# Side-chain chemistry at a minibinder interface with a Bacteroidota glyoxalase-family protein

A surface that mixes aromatic rings with charged and polar groups poses a chemical problem: a binder must cover the nonpolar parts while compensating the polar groups it takes out of water. Here, such a site spanned strands, loops and a helix of a Bacteroidota protein from the glyoxalase/bleomycin resistance protein/dioxygenase superfamily.

Target sequence: MRNYLGRIVLLVEDYEKSANFYEKNFGFTRFFDVTTDVGQRFLHIGSKPSDSLGIWFLKADTKKQRERVGNQTAEQPTMVIYTQELETLYERLKNNNVRFKTDVIKTPEYSFFHCFDLDGNEIIVTELQ

Starting 77-residue minibinder: STPEQQARLRAILEAMKALNPKIADVQRKLAAARAKPNKSPADEQEVDSLEDRLNELKQQMAVPNLALEELLGEMAQ

Folding the sequences together gives this model.
């Protein structure tokens, strides 16, 4: 089977600020960054350029799009990010003044927290063994 | 790059070239529609319609750009 998720779209206010947020806090890298002759920018980021799911940033340019920035999922989480070093990542985000919805929550099976990206998209960060 | 990769690049660039003037035309019309003062409901509808048309064209432009990303990734291998 050759079906796989390639890119998911995230509405943003600002391309560079959003890319910097994910690069600085989650170690993501830019897979693709081109601007057409008519000024349309294609900016994709993620954790592994060649083989991984990436985020395709889409700058909100219309009224309909602006109304959904930070709220594409009707106040539900927008994405889940997995990490092997949850406490280290939590401290990095805290030191970078990232806005948190929760502190670290621990259960016998897993640990996680909820935070927000620059535009207010809710992210669940989860450590799995 | 291989001859096959060069042919794919040419096809991608041709698809983008065909879309550029259409997008530029709608961008110009939209800028003018947005600049109108004291917009009537008809003026607001014109902005909405032009925004919808621009989004359609930008979505069409996305396809050759996704193909470009894939091709550039192959060429960097």

All structures and outcomes were computed predictions, and none was measured. Each trial made one binder mutation in the working design, the best so far, and was compared with it. Only mutations that ranked higher were carried forward.

## Charged side chains along helix 2

Trial 1 made K58R in helix 2, where lysine formed a salt bridge with target D61, lay against target Q40 and hydrogen-bonded to it through the binder backbone. The variant ranked higher and became the working design. Arginine made the same contacts, so these alone did not explain the gain; its broad guanidinium group may have paired better with the carboxylate.

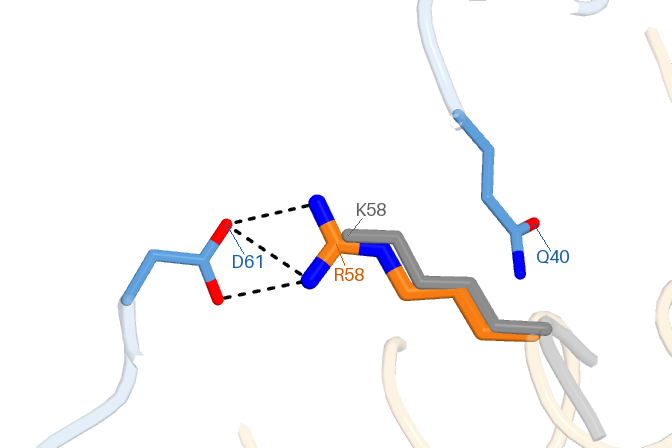
K58R beside target Q40 and D61, with the old side chain gray, the new one orange and target residues blue. Dashes in these pictures mark polar contacts in a single prediction; a bond that most other predictions lack is treated as absent in the text.

In trial 2, E51D shortened a glutamate that touched target T62 and hydrogen-bonded to the backbone of target K63. This design ranked lower. Aspartate still met T62 but lost the hydrogen bond, probably for lack of reach.

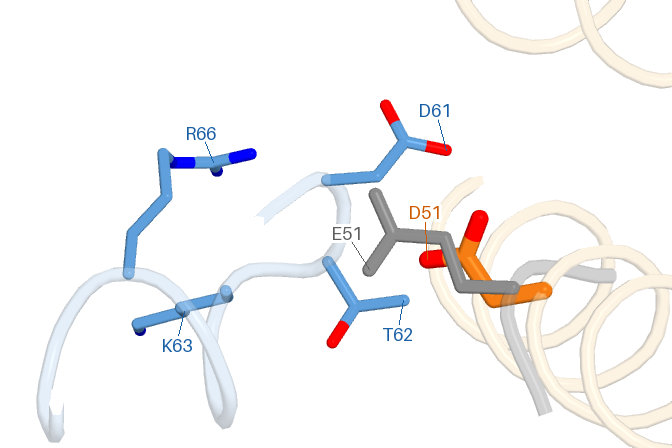
E51D with target D61, T62, K63 and R66.

Binder E69 formed a salt bridge with target R7, rested against target F32 and H44, and hydrogen-bonded to that histidine. Trial 3, E69S, ranked lower. Serine hydrogen-bonded to R7 and touched F32, which binder L72 now also reached, but this apparently did not make up for losing the charge pair and H44.

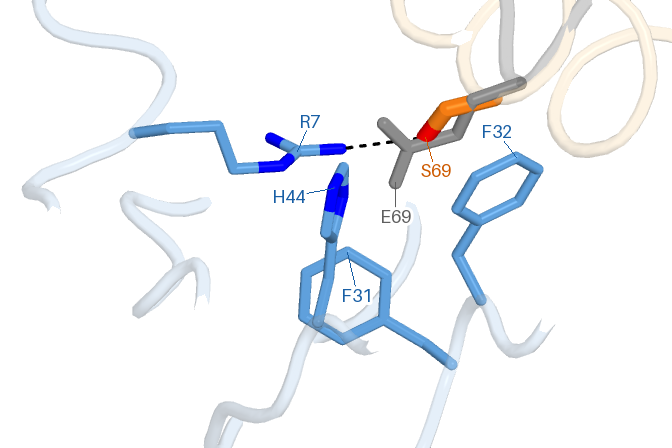
E69S with target R7, F32 and H44.

Trial 4 introduced E51V at the glutamate contacting target T62 and the K63 backbone. The variant ranked far lower and could not be placed reliably on the target. Valine has no hydrogen-bonding side chain and is a poor helix former, either of which may have mattered here.

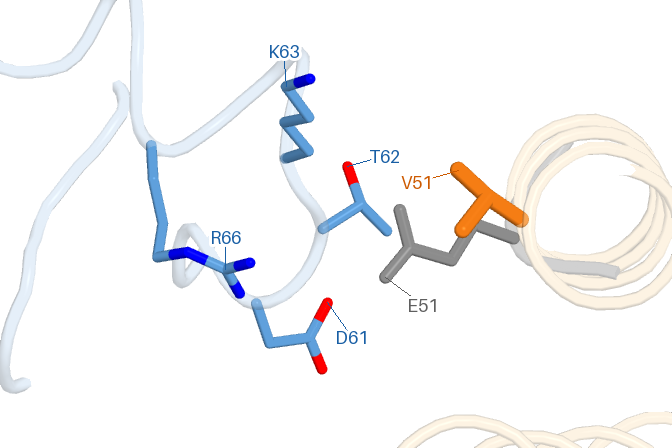
E51V laid onto the earlier design's pose, near target T62 and K63.

## Contacts with the target's loops

Trial 5 made R34P in helix 1, where arginine hydrogen-bonded to the backbone of target D61 and lay near the similarly charged target R66. The result ranked far lower. Proline held no consistent target contact, although binder N55 gained a hydrogen bond to target Q65. Besides removing the bond to D61, proline probably disturbed the helix.

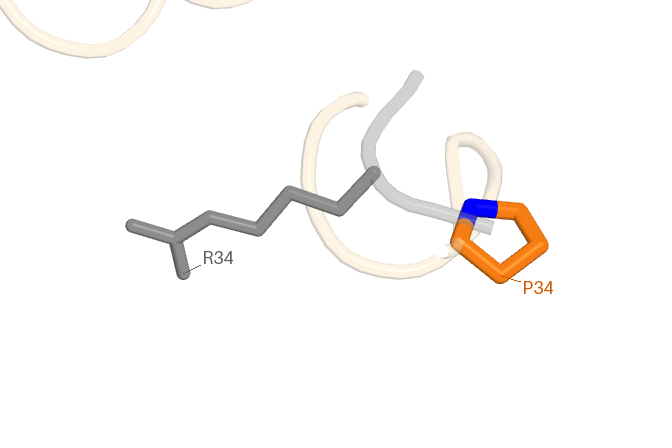
R34P, with the old binder laid onto the new pose and no target residue close enough to draw.

R58H, in trial 6, replaced the arginine engaging target Q40 and D61, and ranked lower. Histidine preserved the Q40 interactions but not the salt bridge, and binder A62 lost contact with target F42. A shorter, mostly neutral side chain seemed a poor partner for D61.

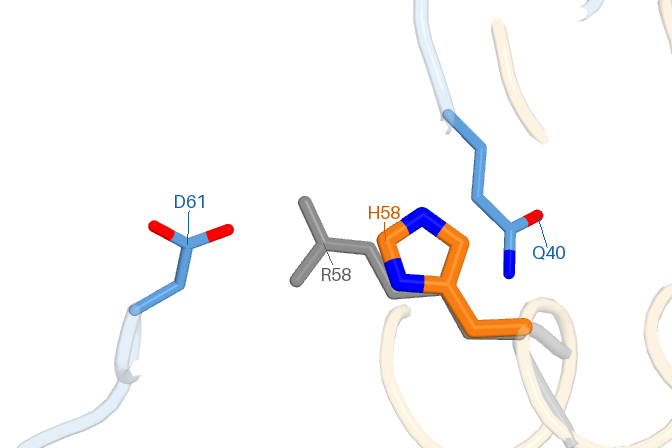
R58H beside target Q40 and D61.

Binder N20, in helix 1, leaned on target loop residue V38. With N20H in trial 7, the design ranked lower. Histidine touched target D37 as well as V38, and binder L72 reached target F32; these added contacts did not explain the decline.

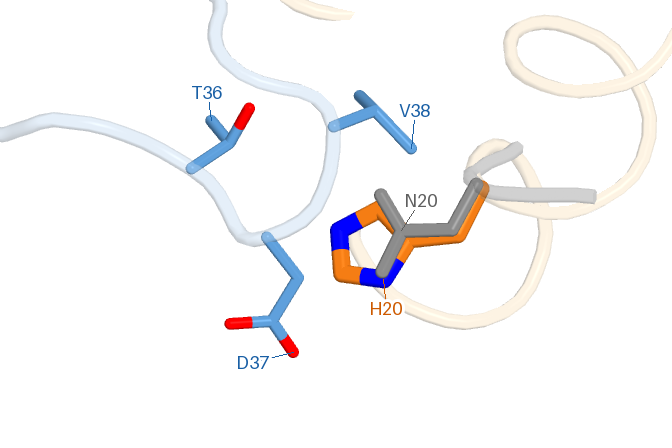
N20H at target T36, D37 and V38.

Trial 8 tested N55Q in helix 2, where asparagine only grazed target T62 and Q65. The ranking was essentially unchanged, so N55 stayed. Glutamine lay against T62 and hydrogen-bonded to target D61 and Q65, but these bonds may only have repaid the cost of displacing water and ordering a longer side chain.

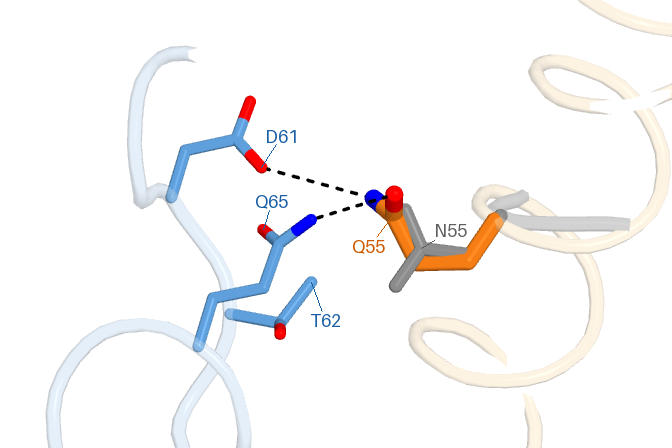
N55Q among target D61, T62 and Q65.

## The aromatic strand surface and its borders

In trial 9, N65E altered a helix 2 asparagine lying against target F42. It ranked lower. Glutamate kept that contact, while binder A62 lost F42 and binder N55 gained a hydrogen bond to target Q65. Placing a charge against the aromatic surface probably carried a desolvation cost.

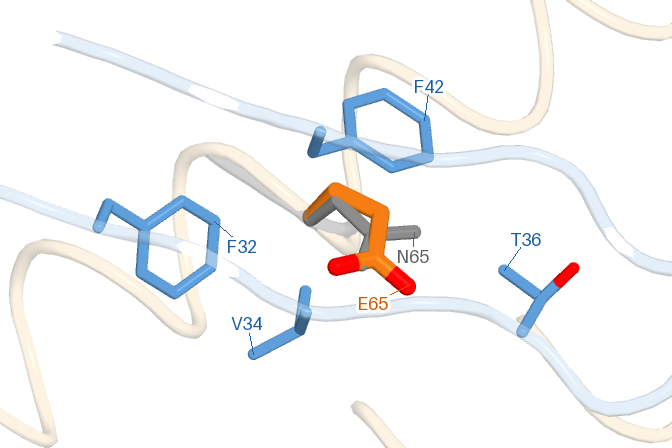
N65E with target F32, V34, T36 and F42.

Trial 10 made I23E at a helix 1 isoleucine that nestled against target V38. A lower ranking followed. Glutamate still touched V38 but was presumably a poorer match for its hydrocarbon side chain. Again, binder N55 bonded to target Q65 and binder A62 parted from target F42.

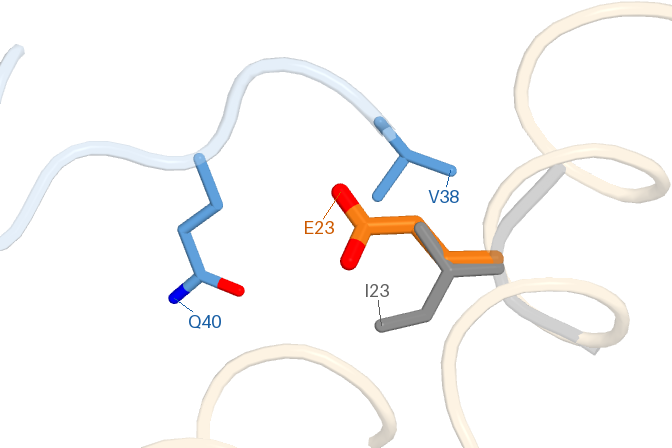
I23E beside target V38 and Q40.

N20F, in trial 11, put an aromatic ring in place of the asparagine touching target V38. The variant ranked lower. Phenylalanine spread across target T36, D37 and V38, and binder N55 bonded to target Q65, but binder M61 lost T36 and binder A62 lost target F42. Together with N20H, this suggested that rings fitted poorly here despite touching more of the target.

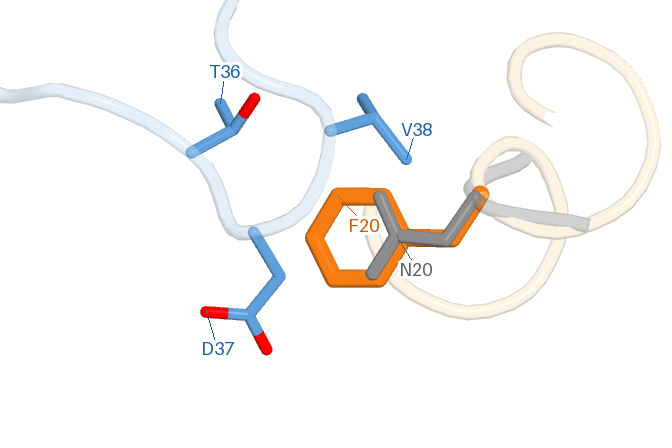
N20F at target T36, D37 and V38.

Trial 12, E69Q, neutralized the glutamate that met target R7, F32 and H44. The design ranked lower. Glutamine hydrogen-bonded to R7 and H44 and touched F32, pointing to the missing salt bridge as the likely cause. Binder N55 also gained its bond to target Q65, and binder A62 lost target F42.

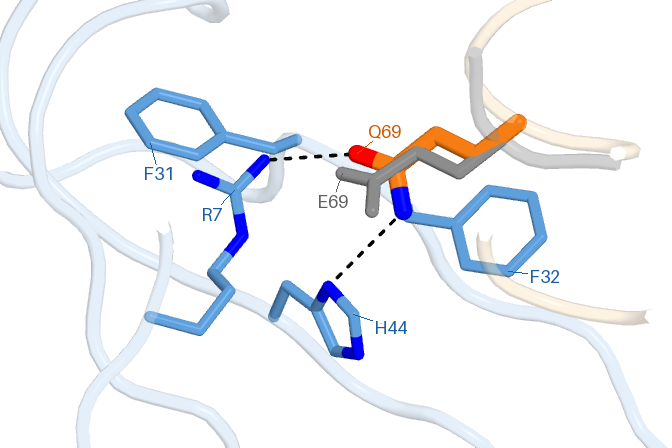
E69Q with target R7, F32 and H44.

The same glutamate, paired with target R7 and H44, underwent E69H in trial 13, which ranked lower. Histidine retained only target F32. Binder A62 and L68 lost target F42 and F32, respectively, while binder N55 bonded to target Q65. Serine, glutamine and histidine together implied a preference for negative charge opposite R7.

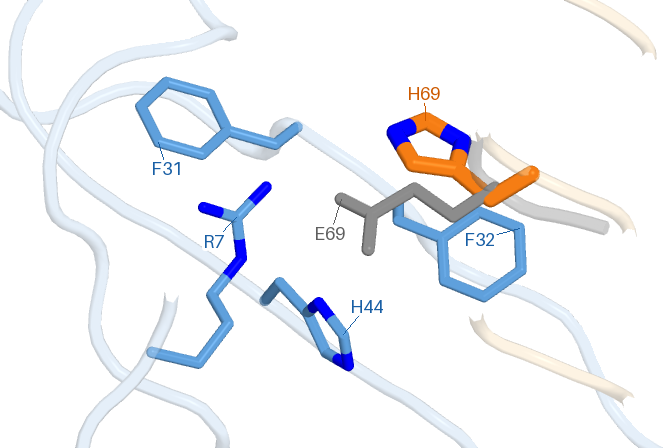
E69H with target R7, F32 and H44.

Trial 14 made A62L in helix 2, where alanine sat against target F42 and W56. This variant ranked far lower, and its modelled placement was too uncertain for contacts to be read. Leucine probably overfilled a space suited to a methyl group.

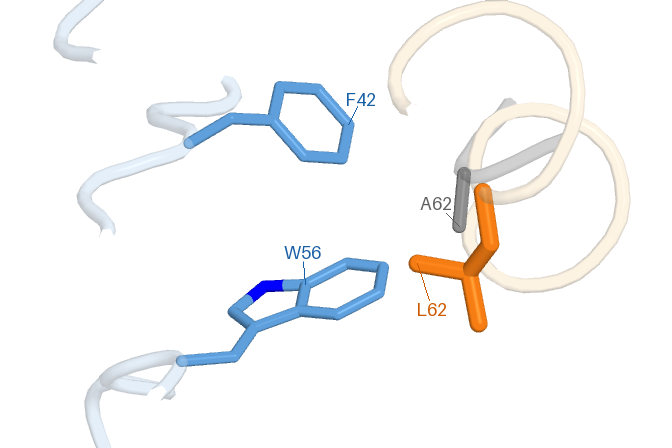
A62L beside target F42 and W56.

In trial 15, R58P replaced the arginine that contacted target Q40 and paired with target D61. The design ranked far lower, with no dependable arrangement of the complex. Proline removed the charge and, lacking a backbone amide hydrogen, likely disrupted helix 2, which could explain a steeper fall than with histidine.

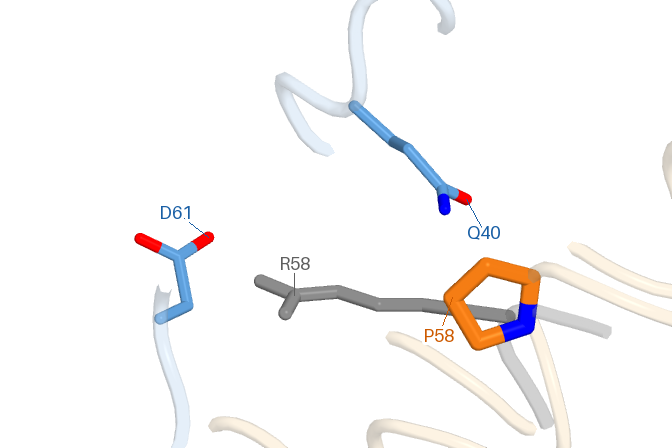
R58P with target Q40 and D61.

Binder M61, in helix 2, lay across target T36, Q40 and F42. Trial 16 introduced M61R and ranked far lower. Arginine kept only Q40; binder L68 lost target F32 and binder E69 no longer rested against target H44, although binder N55 bonded to target Q65. The charged group seemed ill suited to this partly nonpolar niche.

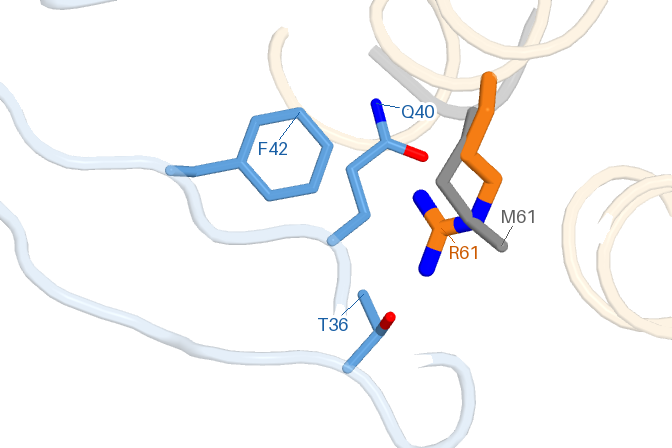
M61R among target T36, Q40 and F42.

Trial 17 made N65V at the asparagine lying against target F42. The variant ranked far higher and became the working design. Valine touched both F42 and target F32, while binder L68 lost F32. A compact hydrocarbon probably covered these rings without the desolvation cost of asparagine or glutamate.

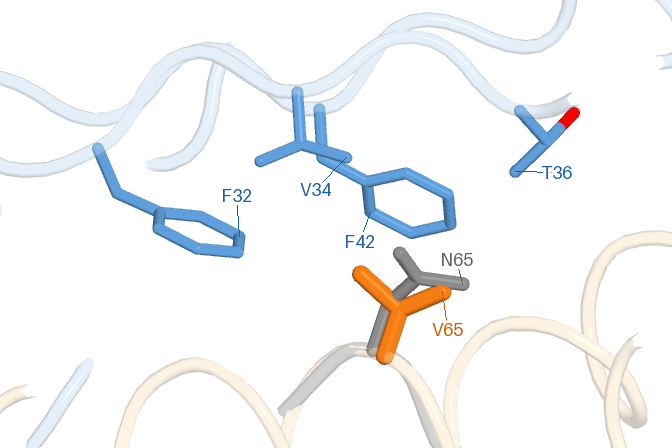
N65V with target F32, V34, T36 and F42.

M61Y, in trial 18, exchanged the methionine spanning target T36, Q40 and F42 for tyrosine. It ranked far lower. Tyrosine touched only T36, and binder R58 lost its backbone hydrogen bond to Q40. The rigid ring, like arginine, apparently could not reproduce methionine's fit.

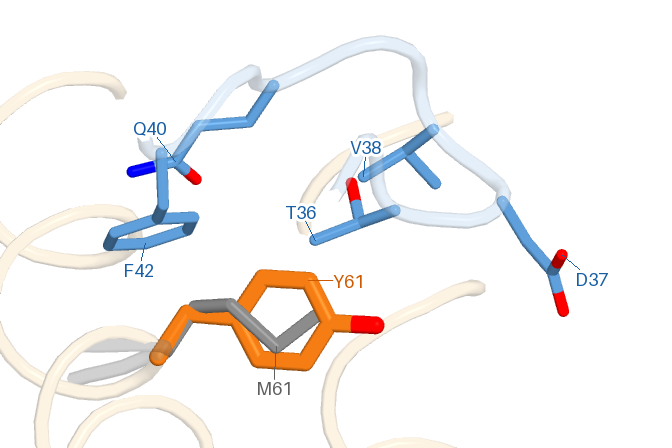
M61Y among target T36, V38, Q40 and F42.

## The interface as a whole

The best design carried K58R and N65V, ranked far higher than the start and had a confidently predicted interface.

Final sequence: STPEQQARLRAILEAMKALNPKIADVQRKLAAARAKPNKSPADEQEVDSLEDRLNELRQQMAVPVLALEELLGEMAQ

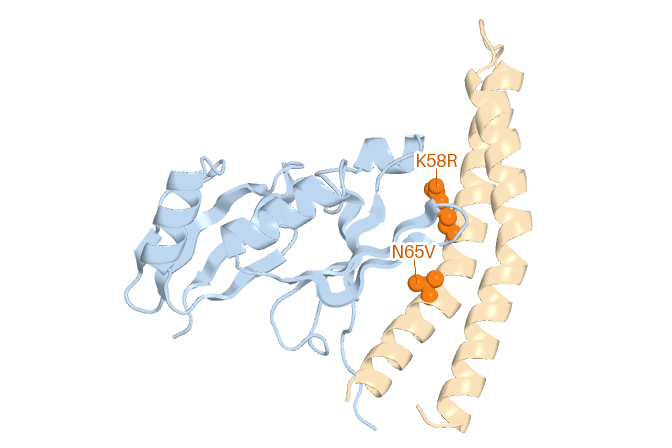
The final complex, with the target pale blue, the binder pale orange and the K58R and N65V side chains as orange spheres.

The predictions favored a closely fitted nonpolar center on binder helix 2: flexible methionine at 61 against target T36, Q40 and F42, small alanine at 62 against F42 and W56, and valine at 65 across F32 and F42. Around it, they favored long charged side chains, with arginine at 58 opposite target D61, glutamate at 69 opposite target R7 and H44, and glutamate at 51 reaching the target K63 backbone.

On helix 1, N20 and I23 were preferred beside target V38, and R34 was preferred to proline. Binder Q27 bonded to the V38 backbone and binder D52 paired with target K64, but neither was varied.

The predictions disfavored proline in the helices, charge at 23, 61 or 65, rings at 20 or 61, extra bulk at 62, shorter side chains at 51 and loss of the salt bridges at 58 and 69. Added contacts alone did not ensure better predicted binding; the favored side chains matched the size and polarity of the surface they faced.